# Side-chain replacements in a nanobody against an ArsR-type domain

The nanobody covered a largely helical surface on an HTH arsR-type domain-containing protein from Bacteroidota, where leucines lay among glutamates, lysines and loop serines. All structures and binding outcomes here were predicted, not measured.

Target: MKSINLNSEDLHTAASMLKVLGHPIRILIIELLDESSKMSVTEIFKALKIEQAIASHHLNTLKNKRILISERVGKNTYYSVSNL

Starting nanobody: QVQLVESGGGVVQPGRSLRLSCAASGSLGDLASMGWYRQAPGKQRELVASIIIAIEKTNYADSVKGRFTISRDNSKNTMYLQMNSLKPEDTAVYYCYARFLVEDSSGNLVLATYWGQGTQVTVSS

A model of the two together, with the target as the first chain:
């Protein structure tokens, strides 16, 4: 069994994730990407029936907190849940 | 209320096919996604296939890609899972699910998930 070493960066990361998941729309995005592992911005806002600007805002927040990663394929940007 | 009823399970030999059905009744207003999970004895449930309704995007587990196909018949409120080239490792109870976009008591948009009762699929020589 591996011992668990908690440092301030691990605790900060955990706290940041809890803050991010406290917003209803960001929770929906995470749940959607868990069901369909990679989606573009267009696919996400259409699937959730929310405005593109709202989806883009929350996706950027999730990416900046390293909850999501993005990949550019052609003119589209795709998001997926990072390996945590 | 939404009710989901699976059918089409059974016992088949390896290499054969089965088609599962999931019939939905009740309100399906803001249907977001539907799909199938399976659970083999002693294992955790795993996602097999899903479809995101608004964009008609399908997803499959790696273990079933190329063999299984998820589809819907909107006129009958029925989802299907076509399972070809069945293997013994596909033996499991298969559960359909449906997820709806609904508002909670605070007015927040959430996903509500409904499950079927399960149908047994057994692949054995």
């Amino acid at each position: 069994m591996k011992s668990i070493n908690l440092n301030s960066e691990d605790l900060h990361t955990a706290a940041s994730m809890l803050k991010v998941l406290g917003h209803p729309i960001r929770i929906l995005i995470i749940e959607l990407l868990d069901e369909s592992s990679k989606m573009s911005v267009t696919e996400i806002f259409k699937a959730l029936k929310i405005e593109q600007a709202i989806a883009s805002h929350h996706l950027n927040t999730l990416k900046n907190k390293r909850i999501l990663i993005s990949e550019r394929v052609g003119k589209n940007t795709y998001y997926s849940v990072s390996n945590l | 209320q939404v009710q989901l009823v699976e059918s089409g399970g059974g016992v088949v030999q390896p290499g054969r096919s089965l088609r599962l059905s999931c019939a939905a009744s009740g309100s399906l207003g803001d249907l977001a996604s539907m799909g199938w999970y399976r659970q083999a004895p002693g294992k955790q449930r795993e996602l097999v296939a899903s479809i995101i309704i608004a964009i008609e995007k399908t997803n499959y587990a790696d273990s079933v890609k190329g063999r299984f196909t998820i589809s819907r018949d909107n006129s009958k409120n029925t989802m299907y899972l076509q399972m070809n080239s069945l293997k013994p490792e596909d033996t499991a109870v298969y559960y359909c699910y449906a997820r709806f976009l609904v508002e909670d008591s605070s007015g927040n948009l959430v996903l509500a998930t409904y499950w079927g009762q399960g149908t047994q699929v057994t692949v054995s020589s």

Numbering is sequential along each chain, without an antibody scheme. Initially, binder Ser33, Leu47, Ser50, Tyr97 and Arg99 surrounded target Glu35. CDR2 reached target Glu43 and Lys46, while CDR3 leucines lay against target Leu28 and Leu48. Each mutant was built on the running best and compared with it.

## I55V/Y97H

Binder Ile55 rested against target Glu43 and Lys46, while binder Tyr97 packed against and hydrogen-bonded to target Glu35. Together, the replacements greatly weakened the predicted interaction, and no reliable pose emerged. The shorter histidine may have missed Glu35, but this pair alone could not assign blame.

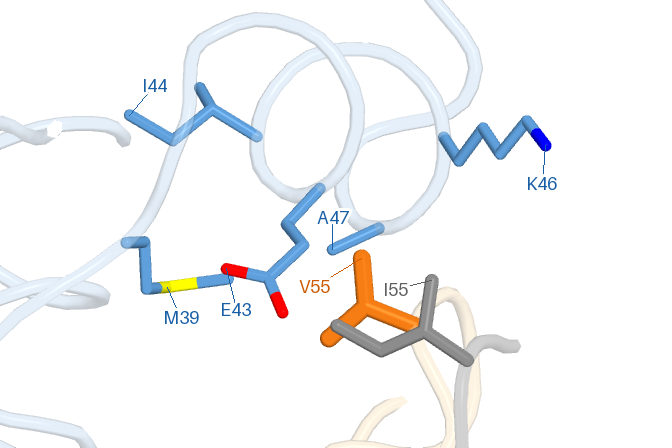
I55V overlaid on the earlier pose near target Met39, Glu43, Ile44, Lys46 and Ala47, with the old side chain gray, the new orange and target residues blue. In every panel, a dashed line is a polar contact in that particular model; only those that persist from model to model count as bonds in the text.

## L111D

Binder Leu111, in CDR3, touched target Leu28 and Glu31. Set against the running best, the mutant was a far weaker predicted binder, without a dependable pose. A carboxylate probably suited neither the greasy leucine nor the like-charged glutamate.

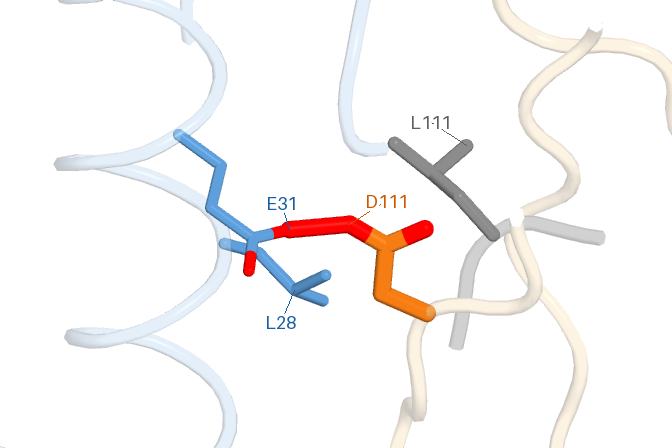
L111D beside target Leu28 and Glu31.

## I55V

Here only binder Ile55, the CDR2 contact with target Glu43 and Lys46, changed. The replacement appeared favorable to predicted binding and became the running best.

Valine kept both contacts. Binder Ile52 traded target Ala47 for Glu35, binder Lys57 reached target Met39, and binder Leu101 reached target Lys49. Removing one carbon may have let the loops settle differently. This also pointed to Y97H as the problem in the first pair.

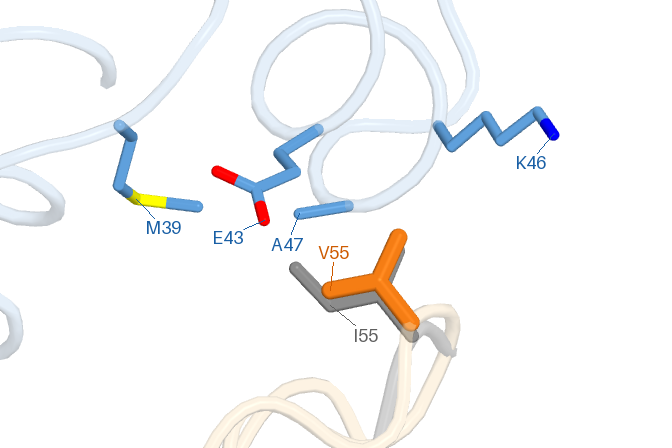
I55V among target Met39, Glu43, Lys46 and Ala47.

## R99Y

Binder Arg99, in CDR3, formed salt bridges with target Glu31 and Glu35. Tyrosine sharply weakened the modelled interaction and left the pose uncertain. A neutral ring presumably could not stand in for a positive charge between acidic side chains.

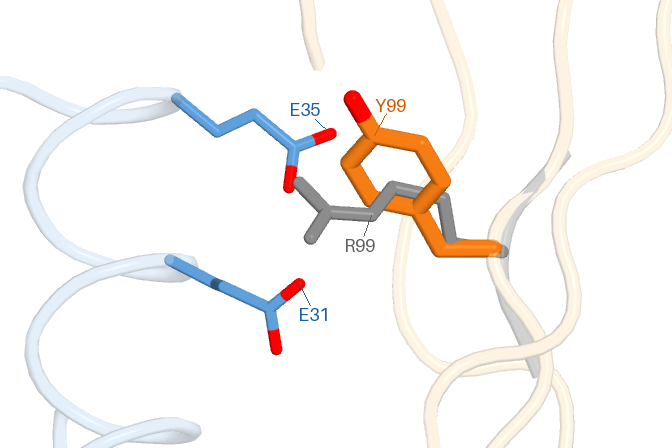
R99Y overlaid on the earlier pose, with target Glu31 and Glu35.

## L101F/L111I

Binder Leu101 lay against target Leu48 and Lys49, and binder Leu111 against target Leu28. This mutant was predicted to bind far more weakly, with no trustworthy placement. Both replacements remained hydrophobic, so shape was the likelier problem, though either could have been responsible.

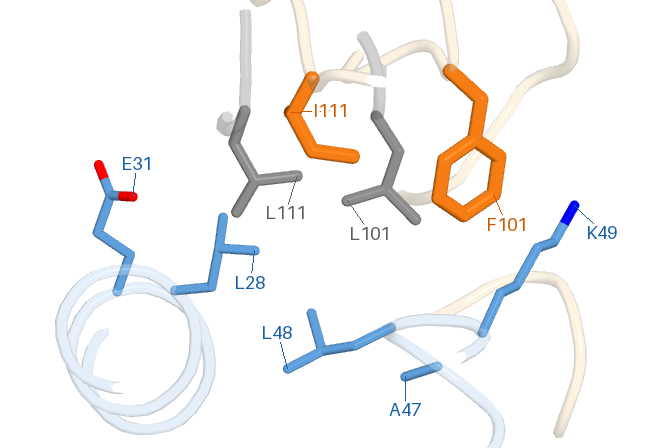
L101F/L111I overlaid on the earlier pose near target Leu28, Glu31, Ala47, Leu48 and Lys49.

## S50D/L109R

Binder Ser50 touched target Glu35 and hydrogen-bonded to its backbone, while binder Leu109 contacted target Leu28. The pair proved highly unfavorable to computed binding and gave no convincing pose. Aspartate beside Glu35 could have caused repulsion, but its effect was not separated from the arginine's.

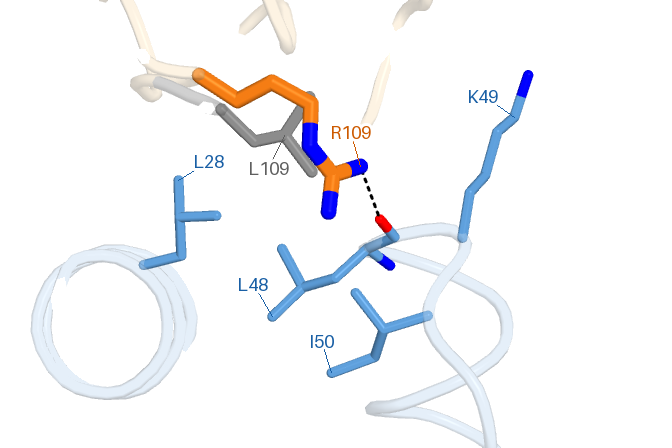
L109R near target Leu28, Leu48, Lys49 and Ile50.

## Y97P

Binder Tyr97 offered target Glu35 a ring to lean on and a hydrogen bond. Proline weakened the predicted interaction.

It made no lasting target contact, and binder Ile52 lost Glu35, although binder Arg99 gained packing against target Glu31. As with histidine, losing tyrosine's reach probably mattered. The contacts did not explain why proline cost less.

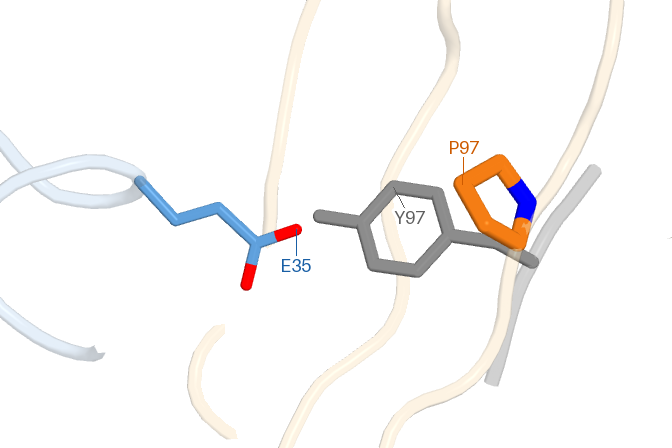
Y97P with target Glu35.

## V110M

Binder Val110, in CDR3, only grazed target Leu28. The mutant was a roughly equivalent binder in the prediction and was not kept. Methionine also just brushed Leu28, suggesting that extra length found little to grip.

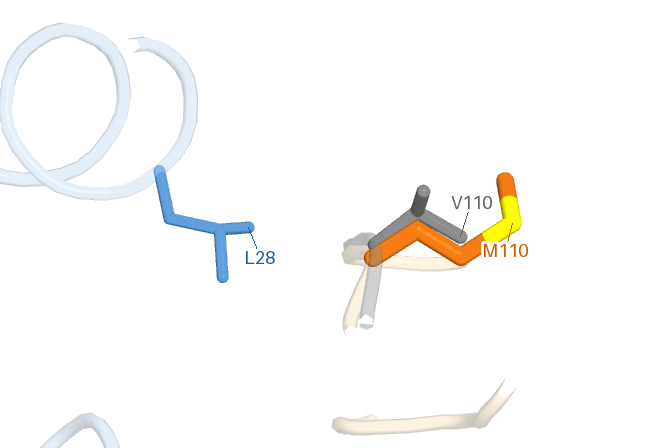
V110M near target Leu28.

## E103R

Binder Glu103, also in CDR3, had no persistent target contact. Reversing its charge seemed inconsequential for predicted binding, and the running best stayed. Arginine found no partner either, so the position was probably too distant for charge to matter.

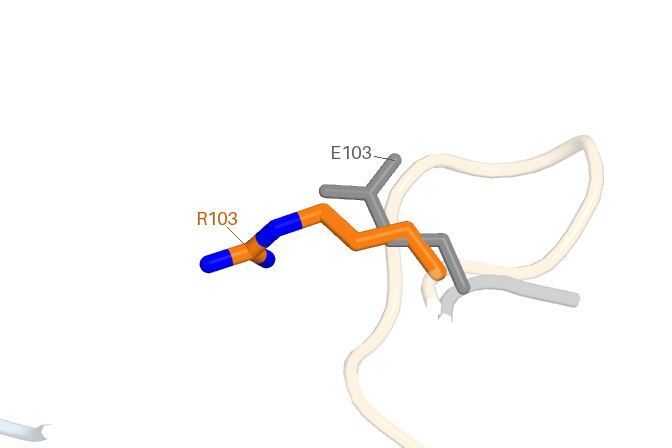
E103R, with no target residue close enough to draw.

## L111F

In the running best, binder Leu111 touched target Leu28. Phenylalanine strengthened the predicted interaction and was carried forward alongside I55V.

The ring reached target Leu28, Glu31 and Leu48, while binder Leu109 lost its packing against Leu28. A broad nonpolar face probably spanned this patch better than leucine, and offered coverage that neither aspartate nor isoleucine could.

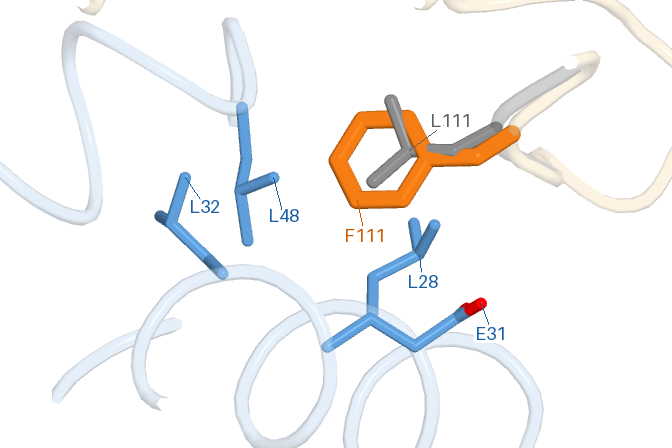
L111F among target Leu28, Glu31, Leu32 and Leu48.

## S50I/N59D

Binder Ser50 and Asn59, in CDR2, both hydrogen-bonded to the backbone of target Glu35. Ser50 also packed against it, and Asn59 against target Ser36. The mutant was a weaker predicted binder than the running best.

Ile50 retained only the packing, and Asp59 bonded to the backbone of target Ser37 instead. Binder Arg99 gained packing against Glu35, but binder Ile52 lost it, and binder Lys57 lost its salt bridge to target Glu43. The missing polar links plausibly explained the decline, though neither replacement was tested alone.

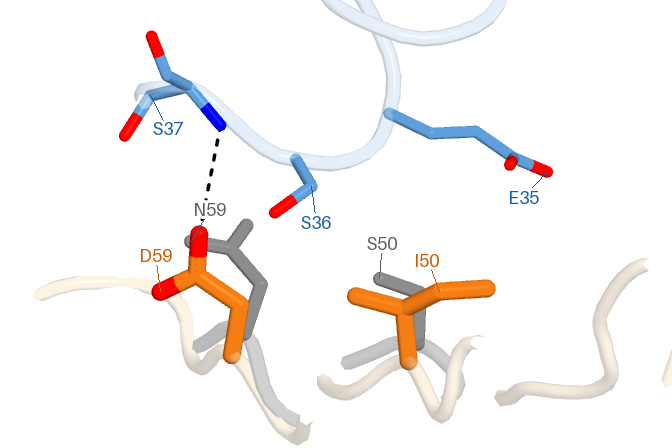
S50I/N59D beside target Glu35, Ser36 and Ser37.

## D30A/N108P

Binder Asp30, in CDR1, formed a salt bridge with target Lys49, and binder Asn108, in CDR3, touched target Pro24. Together, the replacements appeared unfavorable to modelled binding.

Ala30 made no stable contact, while Pro108 still met Pro24. Either the lost bridge or a stiffer CDR3 could have been responsible.

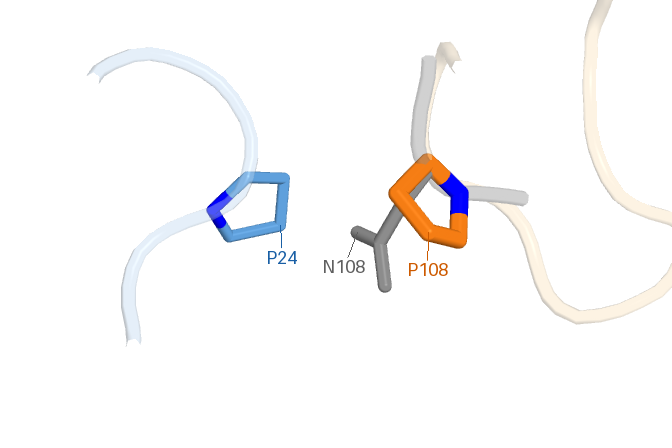
N108P against target Pro24.

## S33R

Binder Ser33, in CDR1, hydrogen-bonded to target Glu35. Arginine weakened the computed interaction.

Yet it packed against and formed a salt bridge with Glu35, and hydrogen-bonded to target Ser36 and the backbone of target Leu32. Binder Tyr37 also engaged Glu35, but binder Ser50 and Ile52 lost their hold on it. The bulky arginine may have disrupted an arrangement worth more than its new bonds.

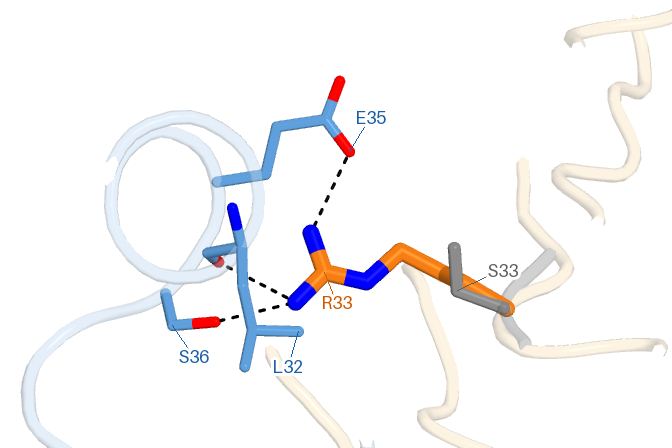
S33R among target Leu32, Glu35 and Ser36.

## A32N/L109K

Binder Ala32, in CDR1, had no regular target contact, and binder Leu109 only skimmed target Pro24, Leu28, Leu48 and Ile50. This mutant was a stronger predicted binder and became the running best.

Asn32 hydrogen-bonded to the backbone of target Ala47, and Lys109 to that of target Leu48 and Lys49. Binder Asn59 gained a bond to target Ser37 and binder Arg99 packed against target Glu35, while binder Asp30 lost its salt bridge and binder Ile52 left Glu35.

Both new side chains may have satisfied exposed carbonyls at a helix end, so neither earned sole credit. Arginine at 109 might have done likewise, but it had been tested only with S50D, on an earlier design.

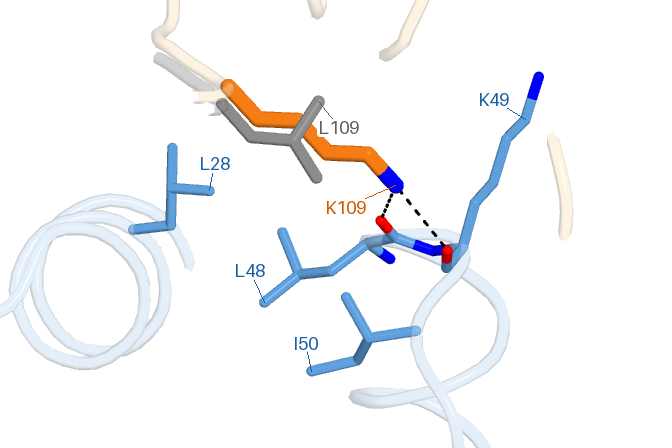
L109K near target Leu28, Leu48, Lys49 and Ile50.

## R99Y on the updated design

Binder Arg99 now hydrogen-bonded to the backbone of target Glu31, and both packed against and formed a salt bridge with target Glu35. Tyrosine again looked highly unfavorable to predicted binding.

It kept only the packing. Binder Ser50 and Asn59 also lost their hydrogen bonds to target Glu35 and Ser37, respectively. Arginine's charge therefore seemed to support the surrounding network too.

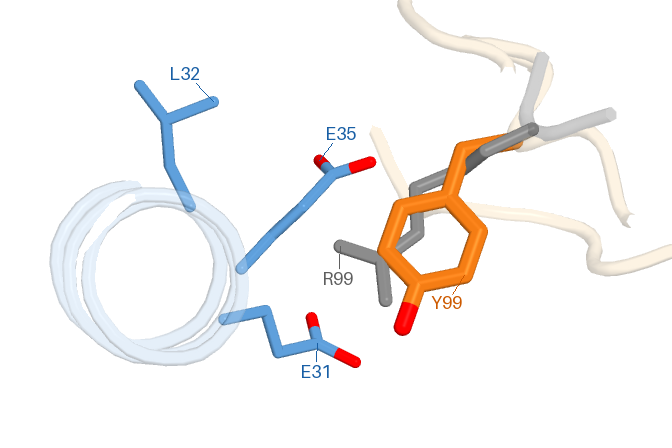
R99Y among target Glu31, Leu32 and Glu35.

## V55H/K109W

Binder Val55 rested against target Glu43 and Lys46, while binder Lys109 bonded to the backbone of target Leu48 and Lys49. The replacements severely weakened the predicted interaction, leaving no credible pose. Histidine may have crowded a site that preferred valine to isoleucine, or tryptophan may have failed to replace lysine's bonds.

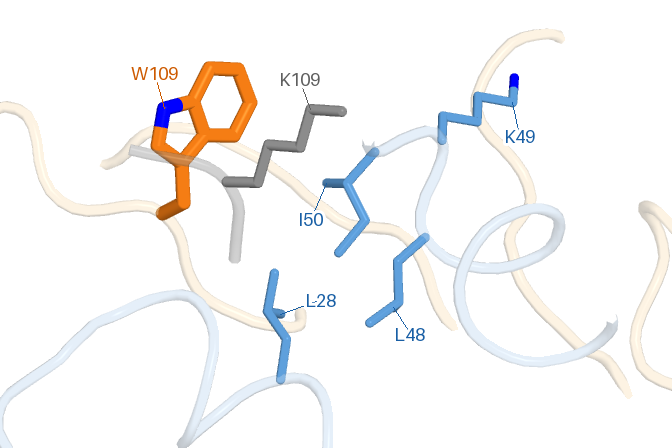
K109W overlaid on the earlier pose near target Leu28, Leu48, Lys49 and Ile50.

## The overall best design

The best design carried A32N/I55V/L109K/L111F. It was predicted to bind far better than the starting nanobody, with a confidently modelled interface.

Final sequence: QVQLVESGGGVVQPGRSLRLSCAASGSLGDLNSMGWYRQAPGKQRELVASIIIAVEKTNYADSVKGRFTISRDNSKNTMYLQMNSLKPEDTAVYYCYARFLVEDSSGNKVFATYWGQGTQVTVSS

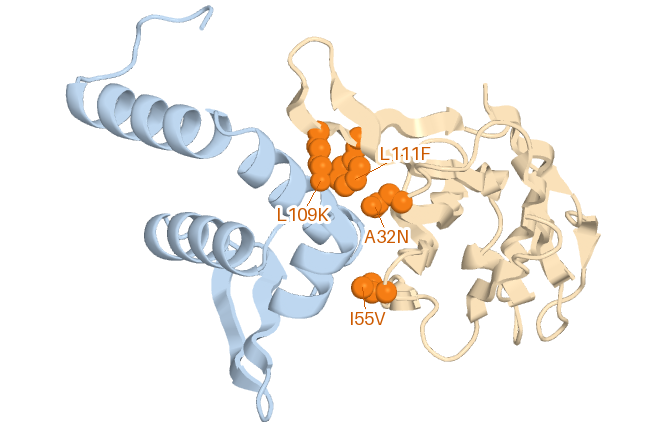
The final complex, with the target pale blue, the binder pale orange and side chains that differ from the start as orange spheres.

## What this target wants from a binder

The predictions favored a polar network around target Glu35: positively charged Arg99, hydrogen-bonding Tyr97 and small Ser33 on the binder, with Ser50 and Asn59 holding the target backbone. Nearby, they favored compact binder Val55 against target Glu43 and Lys46, with binder Lys57 retaining its salt bridge to Glu43.

Over target Leu28 and Leu48, they favored an aromatic ring at binder 111 alongside Leu101. Along the backbone of target Ala47 to Lys49, they favored hydrogen-bond donors, supplied jointly by binder Asn32 and Lys109.

They argued against an acid at binder 111, arginine at 33, and giving up Arg99 or Tyr97. Replacements at 50, 59, 101, 30 and 108, and rings at 55 and 109, fared badly only in pairs, so those warnings were less certain. The replacements tried at binder 103 and 110 made little predicted difference.